Mutating an antibody Fv against Cas2

The target was the CRISPR-associated endoribonuclease Cas2 from Caloramator: MIKGIISYDISIDRYRNKLSRILSNYCTRIQYSVYQFELDEKIYKDMLKKIEAFYRNYLRYAYTSANIDDITRSIYIFLLCEGCFNRKIVFDKRVKNSNREMII

The starting Fv, numbered sequentially along each chain, was: VH: QVQLVQSGAEVKKPGASVKVSCKASGYTDNIILYHWVRQAPGQRLEWMGWINYDDGTTRYSQKFQDRVTITRDTSTTTAYMELSSLRSEDTAVYYCALEIIDEETATITIWGQGTMVTVSS VL: DIVMTQSPDSLAVSLGERATINCKSSQSLYHSDFGENLLAWYQQKPGQPPNLLIYWASNRASGVPDRFSGSGSGTDFTLTISSLQAEDVAVYYCHQDYIPYQTFGGGTKVEIK

In silico complex, binder last:
């Protein structure tokens, strides 16, 4: 299993919504622009291909826009070891029954 | 899917202008660019320009930049190409074409049926 | 403007034989931000609009038969039809979509010998 977090900064609403829809097929949303995943290698590679295709389309849009300097266009993927992934610390009132996800 | 329908054939005299419309229907949320491309009878394809659907930014071929104007109307999902100071050599089929958000491609993928413009005395 | 030069202007090939079409650009079509060569191939049959065959030099568009393949990089590109079929009689265009301006090649007419 490949585990990690995806964080992005996509300023154009319809592209941000498109990316969110793609990621929802593979990941759990944990914040507005942050997703976590736990995938076998084949499905992880499929997700990467879709993210890359999305990013190329978004770059194409940005390069054909008068406002390119105002268009944010970054996606970060952080791969985590299993032990690190399972030991996350969460401060969120909505989280309950977590082993070690909330420390107050 | 997206479908394109262009306005009908036109006959014009030299010195006139023509405005061709291109209406997109279906799933139009994925449009990036409208392109305009023409083809004179028996001749090569000529790119005329594009318009960015969201912000209206245009780029024109150097050959046409003094005579072509590309606009769009987002309320009807329609692009327009106007060519002024028509000459007989402007007789051609005028295509609109889309570049769309696609998970696998990033080039022109959808073409309209073409609009014949005939310029004659 | 980037000049696109196709060769040959026309090509006659026997059914089932290989057709090879070349396209040369006046400058490199490799775009480092996309990591791709921004070159496409289109097929146009009489009385029809063009139809996308190949994007980014080597990727077949959806629904395009396996006998069509694209290759090349930088300034030199090739479209290959590995086994010509009767329905492949058409004019083939290369197209650069290097931002912000675009150009088509002069076209190559493919006929059955």
């Amino acid at each position: 299993m490949i585990k990690g977090i995806i964080s992005y900064d996509i300023s154009i609403d319809r592209y941000r919504n498109k990316l969110s829809r793609i990621l929802s097929n593979y990941c759990t949303r944990i914040q507005y622009s942050v997703y976590q995943f736990e995938l076998d290698e084949k499905i992880y590679k499929d997700m990467l291909k879709k993210i890359e295709a999305f990013y190329r389309n978004y770059l194409r849009y940005a390069y054909t826009s008068a406002n390119i300097d105002d268009i944010t266009r970054s996606i970060y993927i952080f791969l985590l070891c299993e032990g690190c992934f399972n030991r996350k610390i969460v401060f969120d009132k909505r989280v309950k029954n977590s082993n070690r996800e909330m420390i107050i | 899917q997206v479908q394109l329908v262009q306005s009908g054939a036109e006959v014009k005299k030299p010195g006139a202008s023509v405005k061709v419309s291109c209406k997109a229907s279906g799933y139009t949320d994925n449009i990036i660019l409208y392109h305009w491309v023409r083809q004179a009878p028996g001749q090569r394809l000529e790119w005329m320009g594009w318009i960015n659907y969201d912000d209206g930014t245009t780029r024109y071929s150097q050959k046409f930049q003094d005579r072509v104007t590309i606009t769009r109307d987002t309320s009807t999902t329609t692009a327009y190409m106007e060519l002024s100071s028509l000459r007989s050599e402007d007789t051609a089929v005028y295509y609109c074409a889309l570049e769309i958000i696609d998970e696998e491609t990033a080039t022109i993928t959808i073409w309209g049926q073409g609009t014949m413009v005939t310029v004659s005395s | 403007d980037i000049v696109m030069t196709q060769s040959p202007d026309s090509l006659a090939v026997s059914l089932g034989e290989r057709a090879t079409i070349n396209c040369k650009s006046s400058q490199s079509l490799y775009h480092s931000d996309f990591g791709e060569n921004l070159l496409a191939w289109y097929q146009q049959k009489p009385g029809q609009p063009p139809n996308l065959l190949i994007y980014w030099a080597s990727n077949r568009a959806s629904g395009v038969p396996d006998r069509f393949s694209g290759s090349g990089s930088g300034t030199d590109f090739t479209l290959t039809i590995s086994s010509l079929q009767a329905e492949d009689v058409a004019v083939y265009y290369c197209h650069q979509d290097y931002i912000p301006y675009q150009t088509f090649g002069g076209g190559t007419k493919v006929e059955i010998k």

Every structure and outcome described here was computed, and none was measured.

The first round tried heavy-chain A106L in CDR-H3, where alanine only grazed target Asn57. With leucine in place, predicted affinity held. The larger side chain rested against target Arg56 and Asn57, but this apparently added little, and the starting design remained the template.

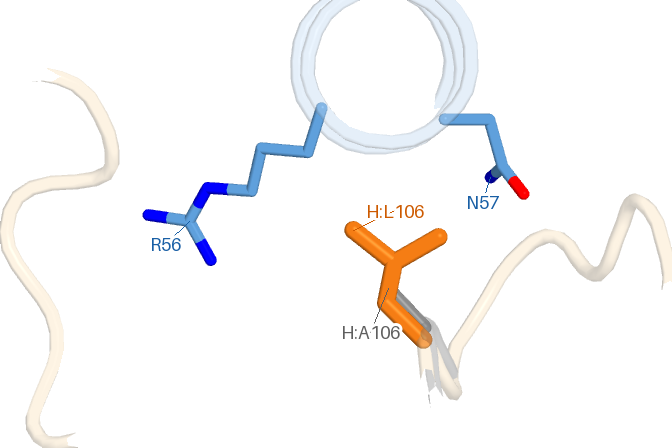
Heavy-chain A106L beside target Arg56 and Asn57, with the old side chain gray, the new one orange and target residues blue. Here and below, any dashes link polar atoms that lie close in one sampled model; only those that persist from model to model count as bonds in the text.

Round two paired heavy-chain D54P and D102S. Asp54, in CDR-H2, formed a salt bridge with target Arg14 and a hydrogen bond with target Tyr61, while Asp102, in CDR-H3, bonded to target Asn57 through its backbone. The pair made predicted binding weaker. Ser102 kept the backbone bond, but Pro54 merely leaned on Tyr61, and heavy-chain Ile31 lost its backbone bond to Arg14. A looser grip on that arginine was the likely cost, though neither mutation was tested alone.

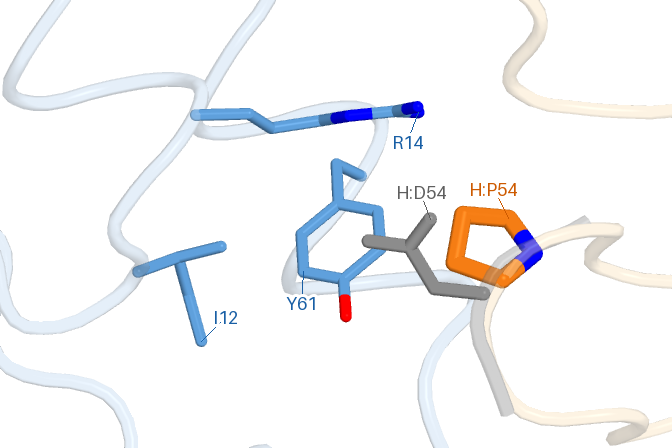
Heavy-chain D54P with target Ile12, Arg14 and Tyr61.

Round three made heavy-chain D55I, replacing a CDR-H2 aspartate that hydrogen-bonded to target Ser65 and the backbone of target Ala66. The prediction was a loss of binding. No reliable pose emerged, but isoleucine could not have supplied those polar bonds to the target loop.

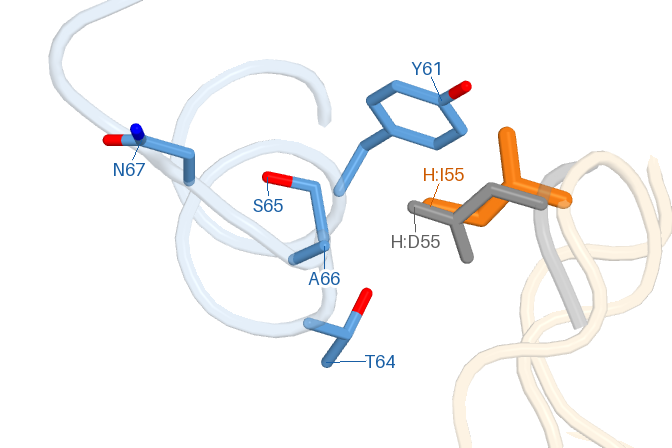
Heavy-chain D55I near target Thr64, Ser65, Ala66 and Asn67.

Round four tested heavy-chain N52V. Asn52, also in CDR-H2, lay against target Tyr61 and Thr64 and hydrogen-bonded to the threonine's side chain and backbone. With this mutation, the complex was expected to be less stable. Valine kept the packing without the hydrogen bonds, and heavy-chain Asp54 and Asp55 lost bonds too, suggesting that the asparagine helped position its loop.

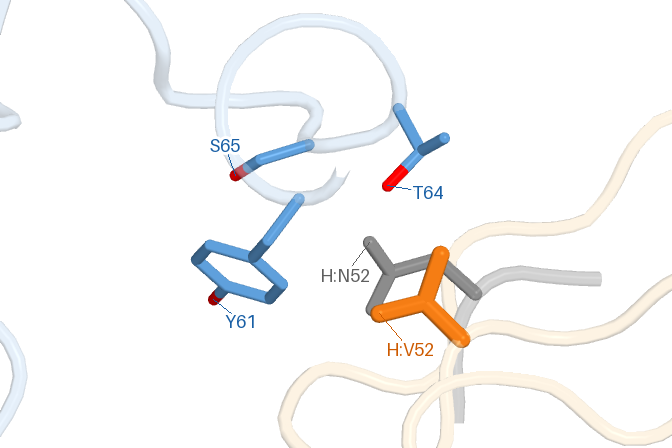
Heavy-chain N52V with target Tyr61, Thr64 and Ser65.

Round five introduced heavy-chain I108H at a CDR-H3 position with no lasting target contact. Relative to the template, it did essentially nothing to modelled binding. Histidine likewise stayed clear of the target, which probably explained the tolerance, although some contacts elsewhere lapsed.

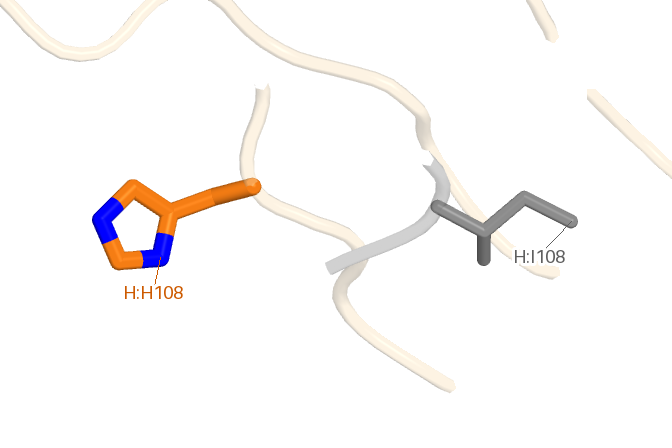
Heavy-chain I108H, with the old binder laid onto the new pose and no target residue near enough to draw.

Round six returned to the asparagine bonded to target Thr64, with heavy-chain N52R. This variant was predicted to bind less strongly than the template. Arginine bonded to the Thr64 side chain and the backbone of target Tyr61, but missed the Thr64 backbone, and heavy-chain Asp55 let go of target Ser65 and Ala66. Being polar was apparently insufficient without asparagine's compact shape.

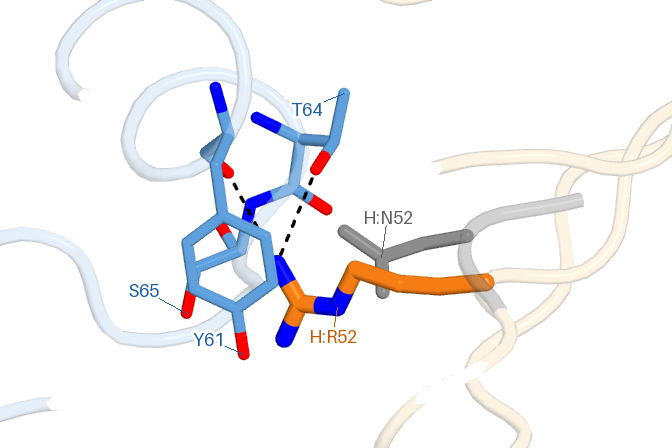
Heavy-chain N52R with target Tyr61, Thr64 and Ser65.

Round seven combined light-chain D33Y and I99T. Asp33, in CDR-L1, hydrogen-bonded to target Tyr63, and Ile99, in CDR-L3, sat against target Arg60 and Tyr63. When both mutations went in, predicted affinity fell sharply. The binder could not be placed with confidence, so disruption around Tyr63 was only a plausible cause, and the blame could not be divided.

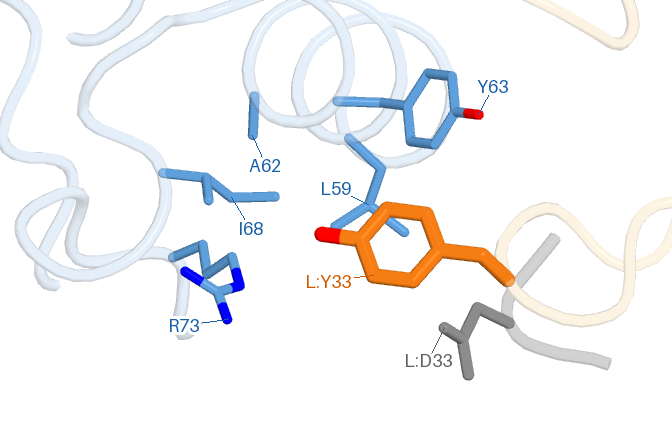
Light-chain D33Y near target Leu59, Ala62 and Tyr63.

Round eight joined heavy-chain D55S, at the contact with target Ser65 and Ala66, to light-chain D97N, at a CDR-L3 salt bridge with target Arg60. The pair made computed binding little different, and the template stayed. Ser55 only brushed the target, while Asn97 kept the packing and backbone bond to Arg60 without the charge. New contacts, including a salt bridge from heavy-chain Asp29 to target Lys18, may have compensated. Small, polar serine also seemed easier to accommodate than isoleucine had been.

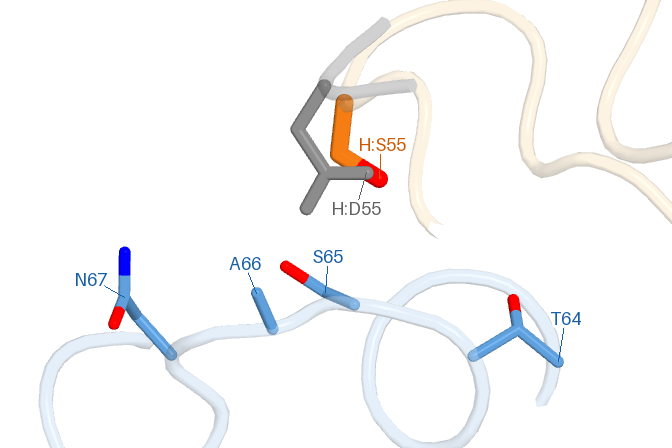
Heavy-chain D55S near target Thr64, Ser65, Ala66 and Asn67.

Round nine tried heavy-chain L33Q and D102Y. Leu33, in CDR-H1, pressed against target Thr64, and the Asp102 backbone bonded to target Asn57. The prediction was a large loss, with no dependable pose to explain it. Either a polar group at a hydrophobic contact or a bulky ring in CDR-H3 could have been responsible.

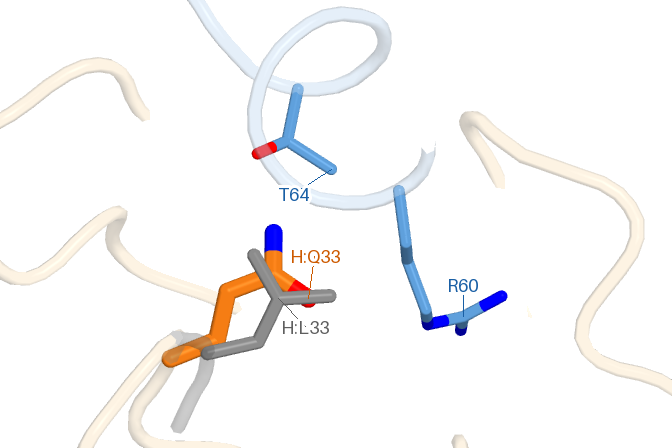
Heavy-chain L33Q with target Arg60 and Thr64.

Round ten made light-chain D33L alone, replacing the aspartate that touched and hydrogen-bonded to target Tyr63. The modelled complex became less stable. Leucine still touched the tyrosine but could not bond to it, and light-chain Phe34 and Trp56 lost their packing against target Tyr63 and Arg56, respectively. Together with round seven, this suggested that a short hydrogen-bond acceptor suited the position.

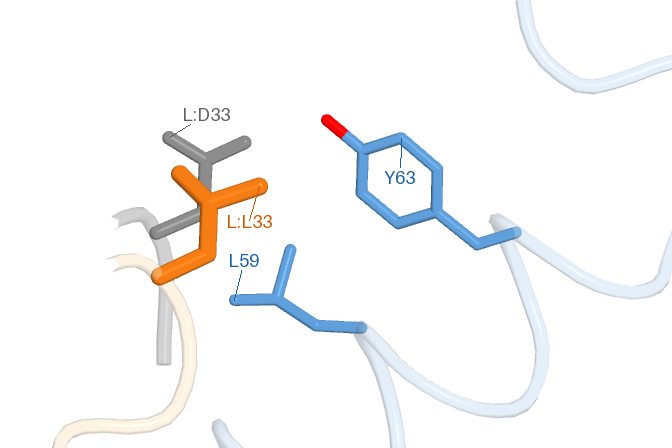
Light-chain D33L with target Leu59 and Tyr63.

Round eleven tested light-chain I99P, where isoleucine contacted target Arg60 and Tyr63. The mutation improved predicted binding, and this variant became the template. Proline retained only the Tyr63 contact, while heavy-chain Asp29 gained packing against target Arg14 and some CDR-H2 contacts lapsed. These shifts did not clearly explain the gain, although proline may have steadied CDR-L3 by restricting its backbone.

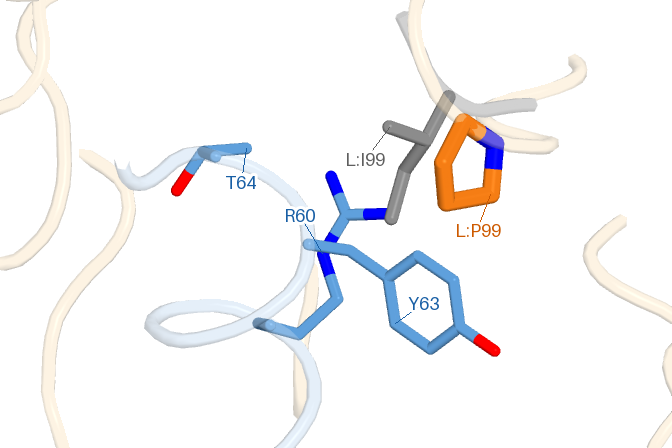
Light-chain I99P with target Arg60, Tyr63 and Thr64.

Round twelve combined heavy-chain D102G, at the backbone bond to target Asn57, with light-chain Y98L, whose tyrosine had no persistent target contact. The variant was predicted to bind about as strongly as the template and was not kept. Gly102 preserved the bond and Leu98 made no lasting contact, so both original side chains appeared dispensable.

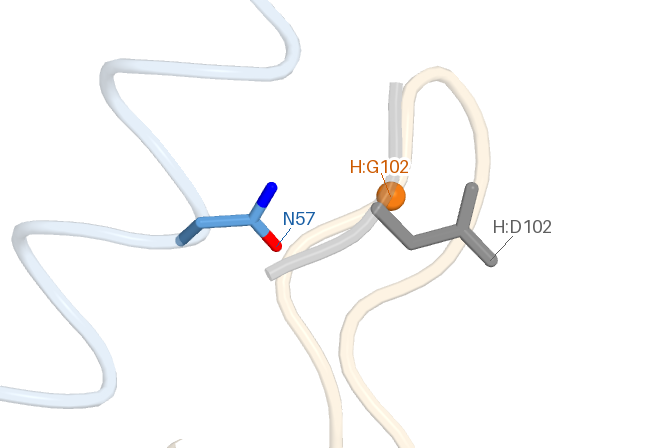
Heavy-chain D102G beside target Asn57.

Round thirteen again changed the residue bonded to target Asn57 with heavy-chain D102G, now alongside light-chain P100K, at a CDR-L3 proline without a steady target partner. With these mutations, predicted affinity rose, and both entered the template. Gly102 kept its bond, the heavy-chain Ala106 backbone gained a bond to Asn57, and Lys100 found no regular partner. Glycine's flexibility may have let CDR-H3 settle closer, or lysine may have acted indirectly. Since D102G had brought no gain in its previous pairing and P100K was never tried alone, the credit belonged to the pair.

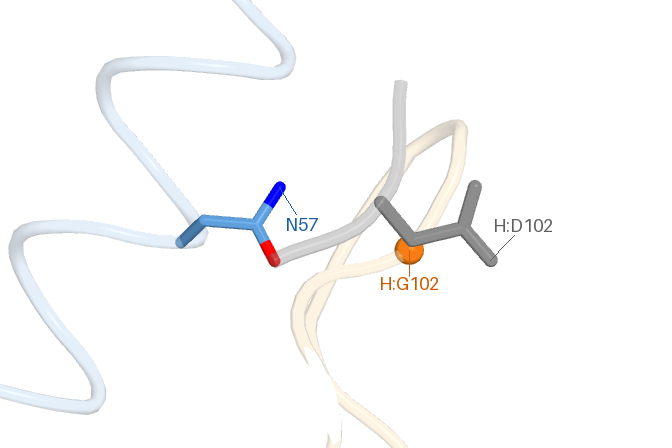
Heavy-chain D102G in round thirteen, beside target Asn57.

Round fourteen made heavy-chain N52L, where asparagine still bonded to the side chain and backbone of target Thr64. It made predicted binding much weaker. Leucine lay against target Tyr61, Thr64 and Ser65 without hydrogen bonding, and heavy-chain Asp55 and Ala106 lost their bonds to target Ala66 and Asn57, respectively. Every replacement for Asn52 had given up the Thr64 backbone bond, which packing apparently could not make up for.

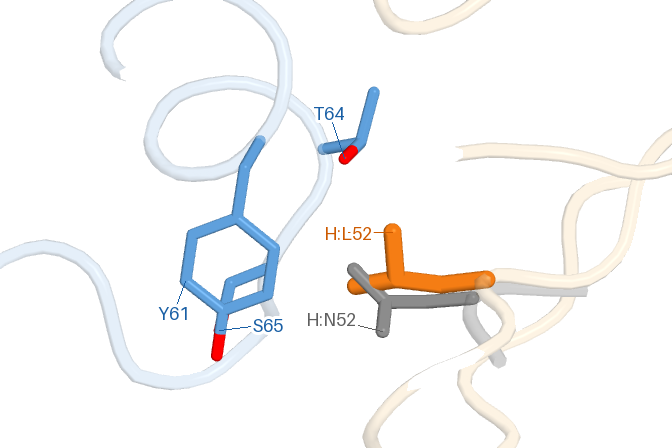
Heavy-chain N52L with target Tyr61, Thr64 and Ser65.

Round fifteen tried heavy-chain I32M in CDR-H1, where isoleucine rested on target Tyr61. The computed result was a large loss of binding. Methionine reached target Arg60 as well as Tyr61, and some contacts formed elsewhere, but heavy-chain Asp29 and Asn30 released target Lys18, and heavy-chain Asn52 lost its bond to the side chain of target Thr64. The longer side chain may have displaced these polar neighbours.

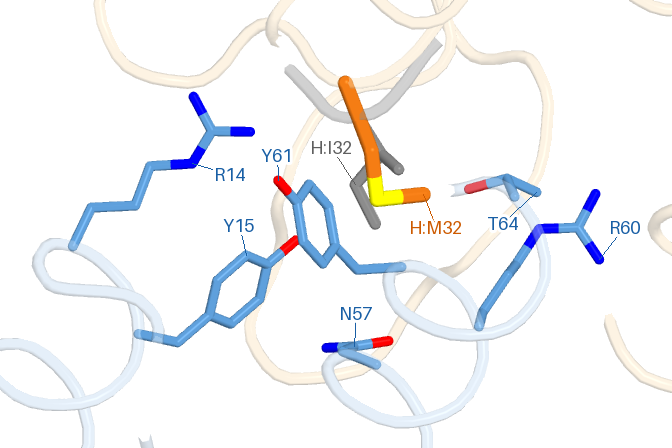
Heavy-chain I32M near target Arg14, Tyr15, Asn57, Arg60, Tyr61 and Thr64.

The best design carried heavy-chain D102G with light-chain I99P and P100K, and was predicted to bind far better than the start: VH: QVQLVQSGAEVKKPGASVKVSCKASGYTDNIILYHWVRQAPGQRLEWMGWINYDDGTTRYSQKFQDRVTITRDTSTTTAYMELSSLRSEDTAVYYCALEIIGEETATITIWGQGTMVTVSS VL: DIVMTQSPDSLAVSLGERATINCKSSQSLYHSDFGENLLAWYQQKPGQPPNLLIYWASNRASGVPDRFSGSGSGTDFTLTISSLQAEDVAVYYCHQDYPKYQTFGGGTKVEIK

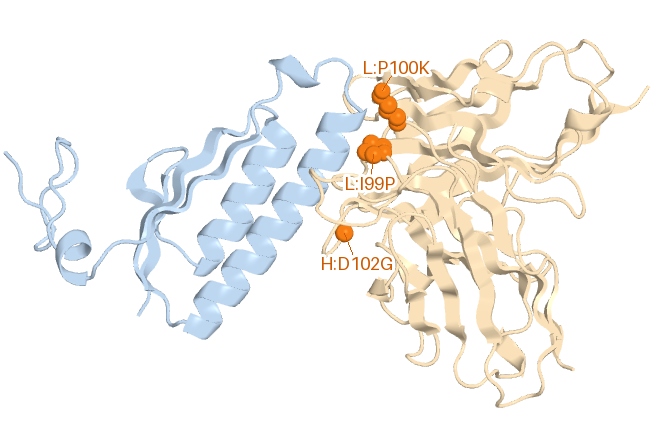
The final complex, with the target pale blue, the binder pale orange and the mutated side chains as orange spheres.

Against this target, the predictions favored short polar side chains at heavy-chain Asn52, facing target Thr64, and light-chain Asp33, facing target Tyr63. Acidic heavy-chain Asp54, Asp29 and Glu99 met target Arg14, Lys18 and Arg60, respectively, although the charges on heavy-chain Asp55 and light-chain Asp97 could be removed together with little effect. Hydrophobic packing came from heavy-chain Ile32, Leu33, Trp50 and Ile101 and light-chain Phe34 and Trp56, most of which went untested.

The predictions also favored proline at light-chain 99, and glycine at heavy-chain 102 together with lysine at light-chain 100, probably for their effects on loop shape. They argued against replacing heavy-chain Asn52, putting aliphatic side chains at heavy-chain 55 or light-chain 33, and lengthening heavy-chain Ile32 to methionine, even where the substitute touched more of the target.